Interviewer: What is the starting design, and how does it sit on its target, a universal stress protein from a Bacillota bacterium?

Target: MGMKLKALLYSDGSERSFSAALYAAGLMRTFPGMELTLISFIDVPRGPLGLTRDEEEASAKVLSEVTREIVQETKKIFDERHMRIGAVVGRPEASTVAATITKFARDGNYNLIIMGTKGPTDLRALVAGSLAHAVLHAAHCPVLLVKKLPAEILESLGEQP

Starting minibinder, 71 residues: DEFKEIAKIILKHLKSIKKVKIVEDYELDYDPNFLLIDPGKNENGEKVLIFDVFVKKDGKSKAYKAEVKVK

The two are predicted to dock like this:
């Protein structure tokens, strides 16, 4: 009996995040027993001096709506392929996005985190301070990083048996 | 142990593995094992996927790279 994957997919709506989602869909097609939960959230930016409390609140509301749209657009990838997934529009529970992702993965007993990265293939060039780097630092389980993939590769992966 | 099984699952999803290269040892400031899917080109200009496996072995960080042809 092989290991059952329980994967957490993080999306921020970027092209690399959509590449990660399409790769995850290919995994689900290859391994139908795989479970996947899609999560997204974006922290409210805290600018330097000058923002009022009302401006910060308005920004948070817009970002929450954008986050919901990101989840809906990413989930379409799976809906169009008749794949059932969990989907969560989250709020940062912890102090950082990375801590929120890794806590969610730990509390839910996920054994794989999937997310996009801008980083190059060389570990030495993985940028300190990036979200991917922070997730790698805090994760209890393996992390699959996916860079933006060319459209022809994405089409091939999405149609794989 | 669990990381190995997940790496095997991902490799099985990738249809063919052509090469595995060992990257130089180096140290990390963090310890989780991870995998990277990256687009690339081989020496002939053909499009490939680069599948990287980053592990800690014998107290040192190591990276293994595999080229996987798409098609």
């Amino acid at each position: 009996m092989g290991m059952k994957l329980k994967a957490l997919l993080y999306s921020d709506g970027s092209e690399r995040s959509f590449s990660a989602a399409l790769y995850a869909a290919g995994l689900m097609r290859t391994f139908p027993g795989m479970e996947l939960t899609l999560i997204s959230f974006i922290d409210v930016p805290r600018g330097p001096l000058g923002l009022t409390r009302d401006e910060e609140e308005a920004s948070a509301k817009v970002l929450s709506e954008v986050t919901r749209e990101i989840v809906q657009e990413t989930k379409k990838i799976f809906d169009e392929r008749h794949m059932r997934i969990g989907a969560v529009v989250g709020r940062p529970e912890a102090s950082t996005v990375a801590a929120t992702i890794t806590k969610f993965a730990r509390d839910g007993n996920y054994n794989l985190i999937i997310m996009g990265t801008k980083g190059p293939t060389d570990l030495r060039a993985l940028v300190a301070g990036s979200l991917a780097h922070a997730v790698l630092h805090a994760a209890h389980c393996p992390v699959l990083l996916v860079k933006k993939l060319p459209a022809e590769i994405l089409e091939s992966l999405g149609e794989q048996p | 142990d669990e990381f190995k099984e997940i790496a095997k699952i991902i490799l099985k999803h990738l249809k063919s593995i052509k090469k595995v290269k060992i990257v130089e040892d180096y140290e990390l400031d963090y310890d989780p094992n991870f995998l990277l899917i990256d687009p690339g080109k081989n020496e002939n200009g053909e499009k490939v996927l680069i599948f990287d496996v980053f592990v800690k072995k014998d107290g040192k960080s190591k990276a293994y790279k595999a080229e996987v042809k798409v098609k």

Designer: Its first helix lies on a largely hydrophobic target surface that includes Met3, Phe31, Leu112 and Pro142. Its second strand pairs with the target's backbone at Val143, Leu145 and Lys147. All structures and outcomes here are computed, not measured.

Interviewer: What happens when the binder takes two mutations, isoleucine 6 to arginine and glutamate 24 to aspartate?

Designer: It comes out far behind in the prediction, so the start remains the incumbent. Binder Ile6 nestles among target Met3, Leu5, Asn111, Leu112 and Pro142, while Glu24 has no steady partner. Burying a charge there is plausibly costly, but the variant cannot be placed reliably.

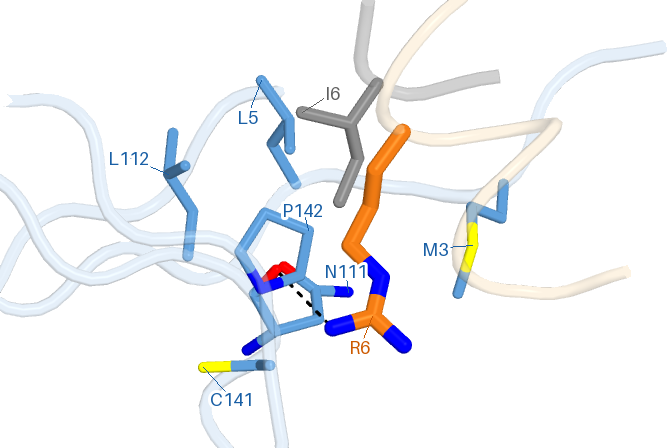
Isoleucine 6 to arginine near target Met3, Leu112 and Pro142, with the old side chain gray, the new orange and target residues blue. Dashes in these pictures mark polar contacts in a single prediction; the discussion ignores those that don't recur across predictions.

Interviewer: And isoleucine 10 to tyrosine with phenylalanine 54 to leucine?

Designer: That is expected to be a weaker binder. Ile10 rests on target Leu144, and Phe54 on target Leu123. Either fit might suffer, but the variant's position is too uncertain to tell.

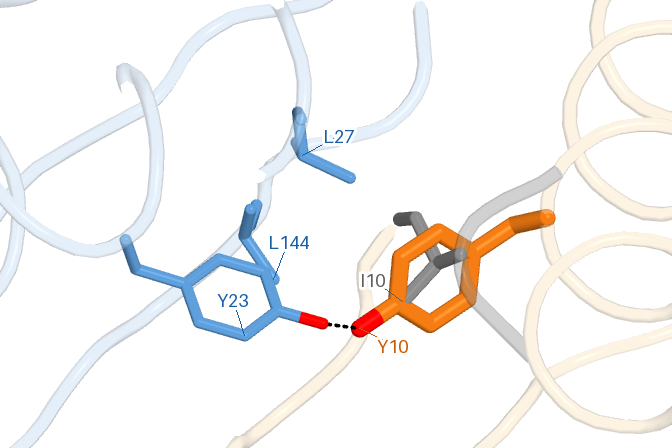
Isoleucine 10 to tyrosine beside target Tyr23, Leu27 and Leu144.

Interviewer: What about isoleucine 6 to methionine and proline 39 to arginine?

Designer: The prediction puts it behind. The mutations alter Ile6's hydrophobic cluster and remove a proline that lies against target Leu149 and Pro150. No dependable bound arrangement emerges to show which matters.

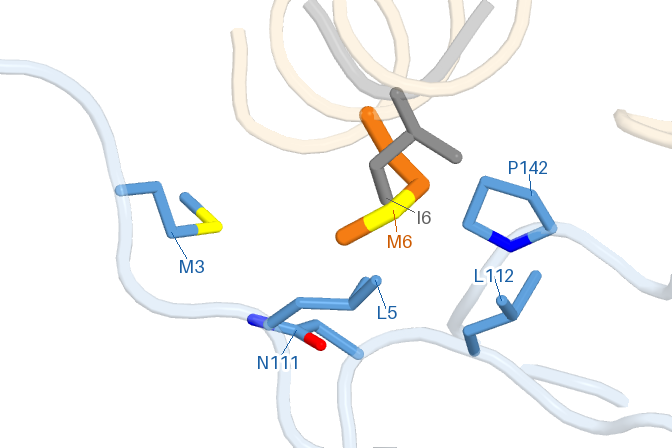
Isoleucine 6 to methionine among target Met3, Leu5, Leu112 and Pro142.

Interviewer: Glutamate 24 to phenylalanine, plus valine 48 to methionine?

Designer: It comes out about level, so the incumbent stays. Binder Val48 only grazes target Ile153, and neither new side chain finds a steady partner, which may explain the indifference.

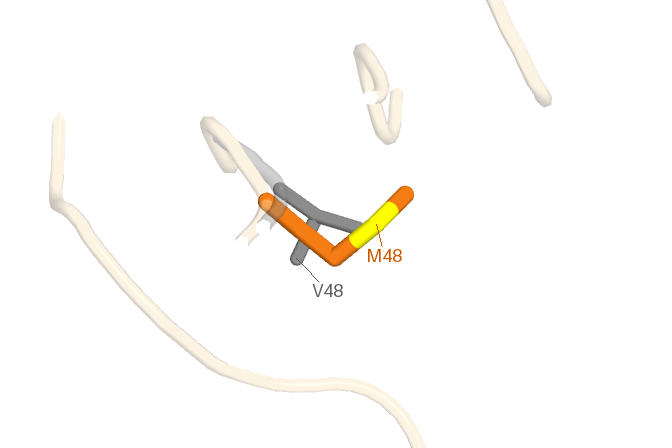
Valine 48 to methionine, with no target residue close enough to draw.

Interviewer: How do isoleucine 6 to valine and lysine 47 to leucine fare?

Designer: They come out ahead in the prediction, and both carry forward. The smaller Val6 still reaches target Met3, Leu112 and Pro142. Position 47 trades a salt bridge with target Glu152 for packing against Pro150 and Ile153. Covering that nonpolar patch may outweigh the ion pair, though neither mutation is tested alone.

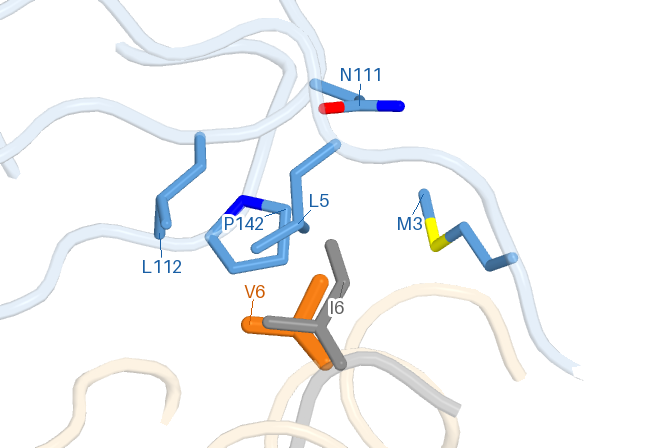
Isoleucine 6 to valine near target Met3, Leu112 and Pro142.

Interviewer: Next, phenylalanine 3 to alanine and leucine 35 to glutamate?

Designer: A much weaker binder is expected. In the incumbent, Phe3 covers target Pro142, and Leu35 lies on target Leu144 while hydrogen bonding through its backbone. The variant has no trustworthy placement, but losing a ring and putting charge into the strand pairing could both hurt.

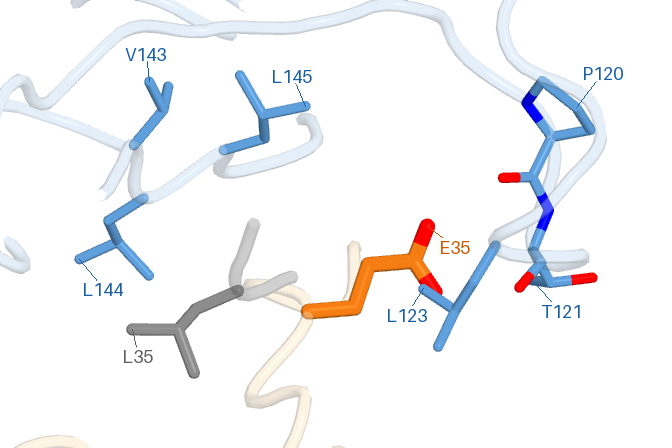
Leucine 35 to glutamate, laid onto the earlier design's pose, beside target Val143, Leu144 and Leu145.

Interviewer: What does glutamate 24 to arginine with aspartate 38 to glutamine do?

Designer: This pair is expected to give a stronger binder, and it becomes the incumbent. Gln38 replaces a salt bridge to target Lys147 with a hydrogen bond, while Arg24 makes no lasting contact. Binder Ile10 also shifts from target Tyr23 and Leu27 to Leu144. These contacts don't clearly explain the gain.

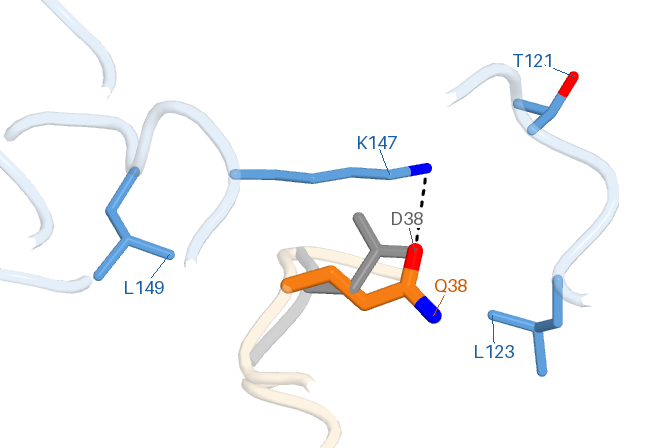
Aspartate 38 to glutamine near target Thr121 and Lys147.

Interviewer: And glutamine 38 to aspartate, together with proline 39 to alanine?

Designer: That falls far behind in the prediction. Asp38 recovers the salt bridge to target Lys147, and Ala39 still touches target Pro150, so contacts offer little explanation. Proline's rigidity may help shape the end of the binder's strand, but this round doesn't isolate it.

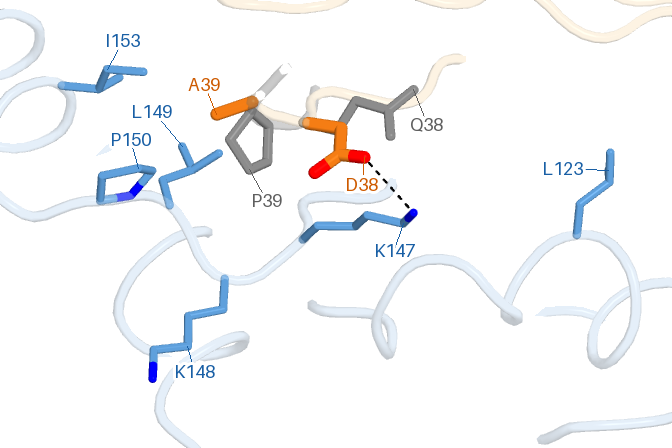
Glutamine 38 to aspartate and proline 39 to alanine, by target Lys147, Leu149 and Pro150.

Interviewer: Isoleucine 37 to phenylalanine and phenylalanine 54 to tyrosine?

Designer: The result is expected to be a weaker binder. Phe37 keeps the backbone pairing and exchanges target Leu149 for Leu144, while Tyr54 stays on target Leu123. The ring at 37 may fit awkwardly, or the added hydroxyl may be unwelcome.

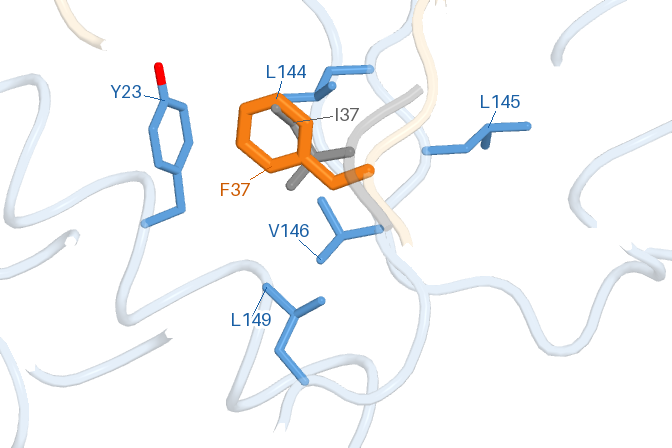
Isoleucine 37 to phenylalanine among target Tyr23, Leu144 and Val146.

Interviewer: How about leucine 14 to isoleucine with isoleucine 37 to valine?

Designer: In the prediction, it lands far behind. Ile14 only brushes target Tyr23, the shorter Val37 loses target Leu149, and binder Ile10 and Leu35 both lose target Leu144. Thinner packing across this region is a plausible cause.

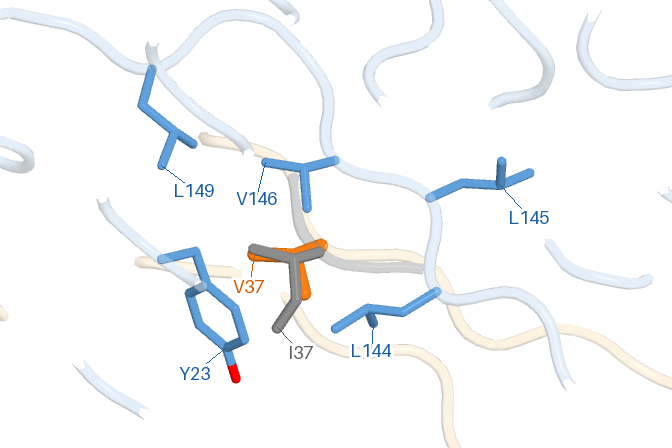
Isoleucine 37 to valine near target Tyr23, Val146 and Leu149.

Interviewer: Proline 32 to histidine and isoleucine 37 to leucine?

Designer: This one comes out ahead in the prediction, and both mutations stay. His32 reaches target Leu136 and His137, where proline had no steady contact. Leu37 keeps the backbone bonds and sits against target Tyr23, Leu144 and Val146. Phe37 has those same partners, so the gain may reflect leucine's shape, the new loop contact, or both.

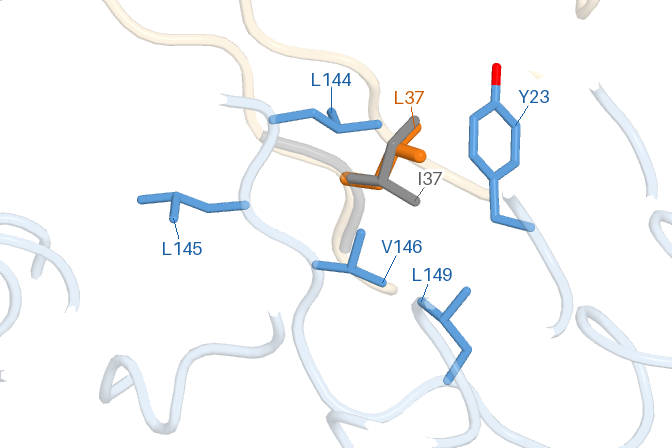
Isoleucine 37 to leucine beside target Tyr23, Leu144 and Val146.

Interviewer: What does lysine 12 to glutamate do alone?

Designer: Predicted binding is essentially unchanged, and the incumbent stands. Glu12 gives up lysine's contact with target Phe31, suggesting that this contact contributes little.

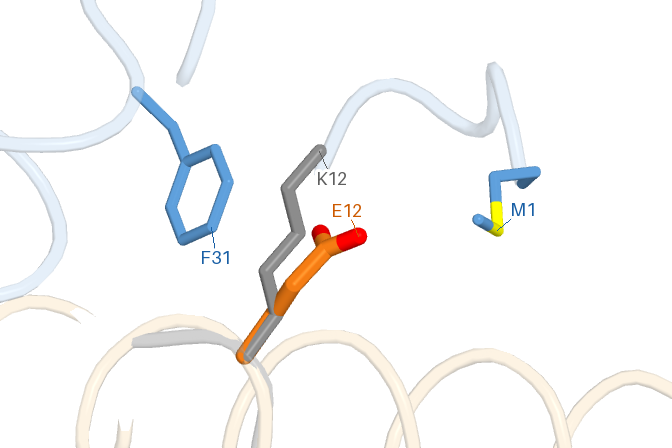
Lysine 12 to glutamate, with target Met1 and Phe31.

Interviewer: Then valine 6 to isoleucine and leucine 35 to lysine?

Designer: That is expected to be a far weaker binder, with no reliable placement. The starting design accommodates Ile6, so suspicion falls on Lys35 beside target Leu144. Both rounds that put a charge at 35 fare badly, although each includes another mutation.

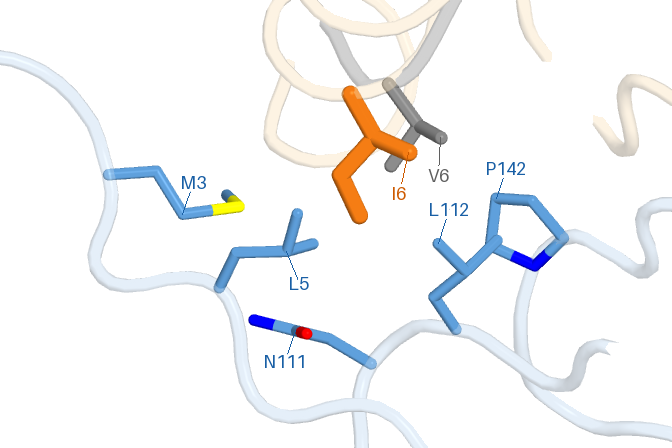
Valine 6 to isoleucine among target Met3, Leu112 and Pro142.

Interviewer: And lysine 15 to arginine?

Designer: The prediction is about even, so lysine stays. Neither side chain holds a steady target contact in this design, and the charge is the same.

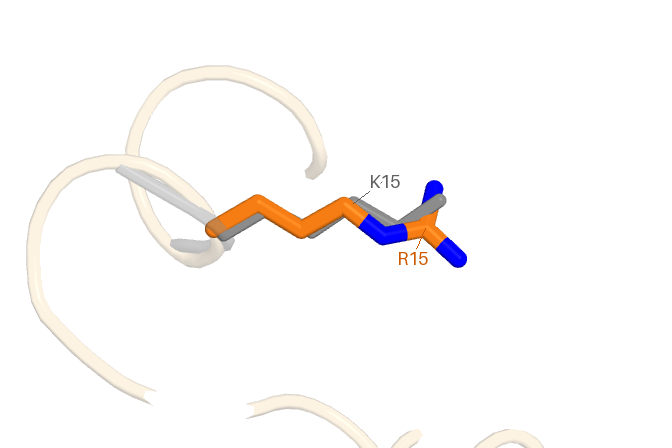
Lysine 15 to arginine, with no target residue near enough to show.

Interviewer: Lysine 12 to arginine with tyrosine 30 to leucine?

Designer: It roughly ties in the prediction and isn't kept. Arg12 preserves the contact with target Phe31. Tyr30 lies against target Leu126 and Val127, whereas Leu30 just skims target Leu123, so the ring's packing appears dispensable here.

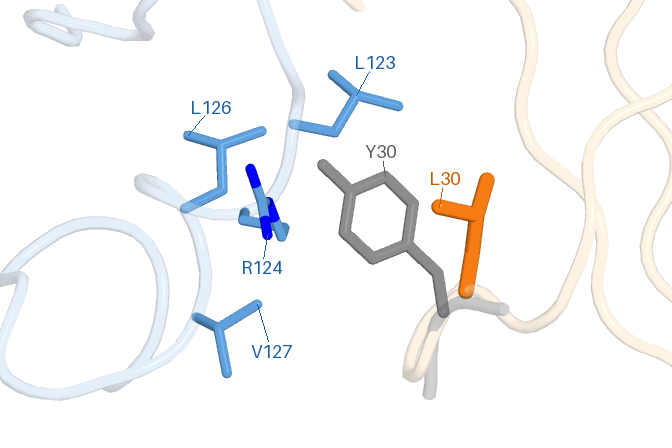
Tyrosine 30 to leucine near target Leu123, Leu126 and Val127.

Interviewer: What about leucine 28 to threonine?

Designer: It is expected to be a stronger binder and becomes the incumbent. Yet Thr28 gives up leucine's contact with target Leu123, binder Phe54 loses that partner too, and Gln38 loses its hydrogen bond to target Lys147. The gain belongs to this mutation, but the contacts don't explain it. A small polar residue may simply suit the loop.

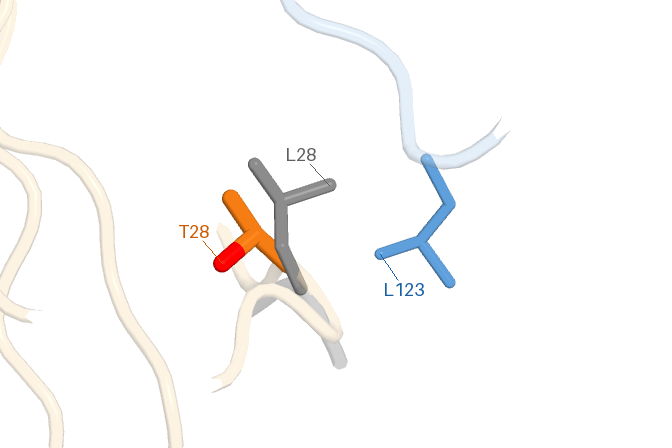
Leucine 28 to threonine, with target Leu123.

Interviewer: Which design is best overall?

Designer: The one carrying Val6, Arg24, Thr28, His32, Leu37, Gln38 and Leu47. It comes out far ahead of the start in the prediction, with a confidently modelled interface.

Final design: DEFKEVAKIILKHLKSIKKVKIVRDYETDYDHNFLLLQPGKNENGELVLIFDVFVKKDGKSKAYKAEVKVK

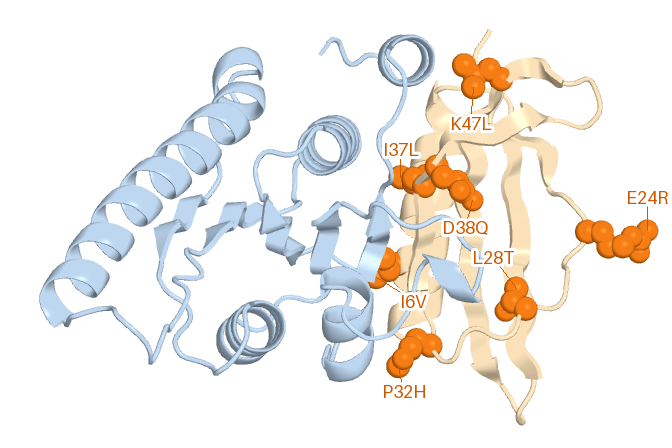
The final complex, with the target pale blue, the binder pale orange and side chains that differ from the start as orange spheres.

Interviewer: So what does this target want from a binder?

Designer: The predictions favor a paired strand surrounded by hydrophobic packing. Binder positions 35 and 37 bond to the backbone of target Val143, Leu145 and Lys147, and leucines at both cover target Leu144. Gln38 and Pro39 continue along target Lys147 and Pro150.

On the helix, the favored design has Phe3, a compact Val6, Ile9 and Ile10 against nonpolar surface, with His13 hydrogen bonding to target Thr30. Elsewhere, Leu47 and Leu49 cover target Ile153, His32 meets target Leu136 and His137, and threonine is preferred to leucine at 28. Binder positions 12, 15, 30 and 48 appear tolerant of the changes tried.

The predictions disfavor designs with arginine at 6, a charge at 35, phenylalanine or valine at 37, or no proline at 39. Those warnings all come from paired mutations, so each remains an inference.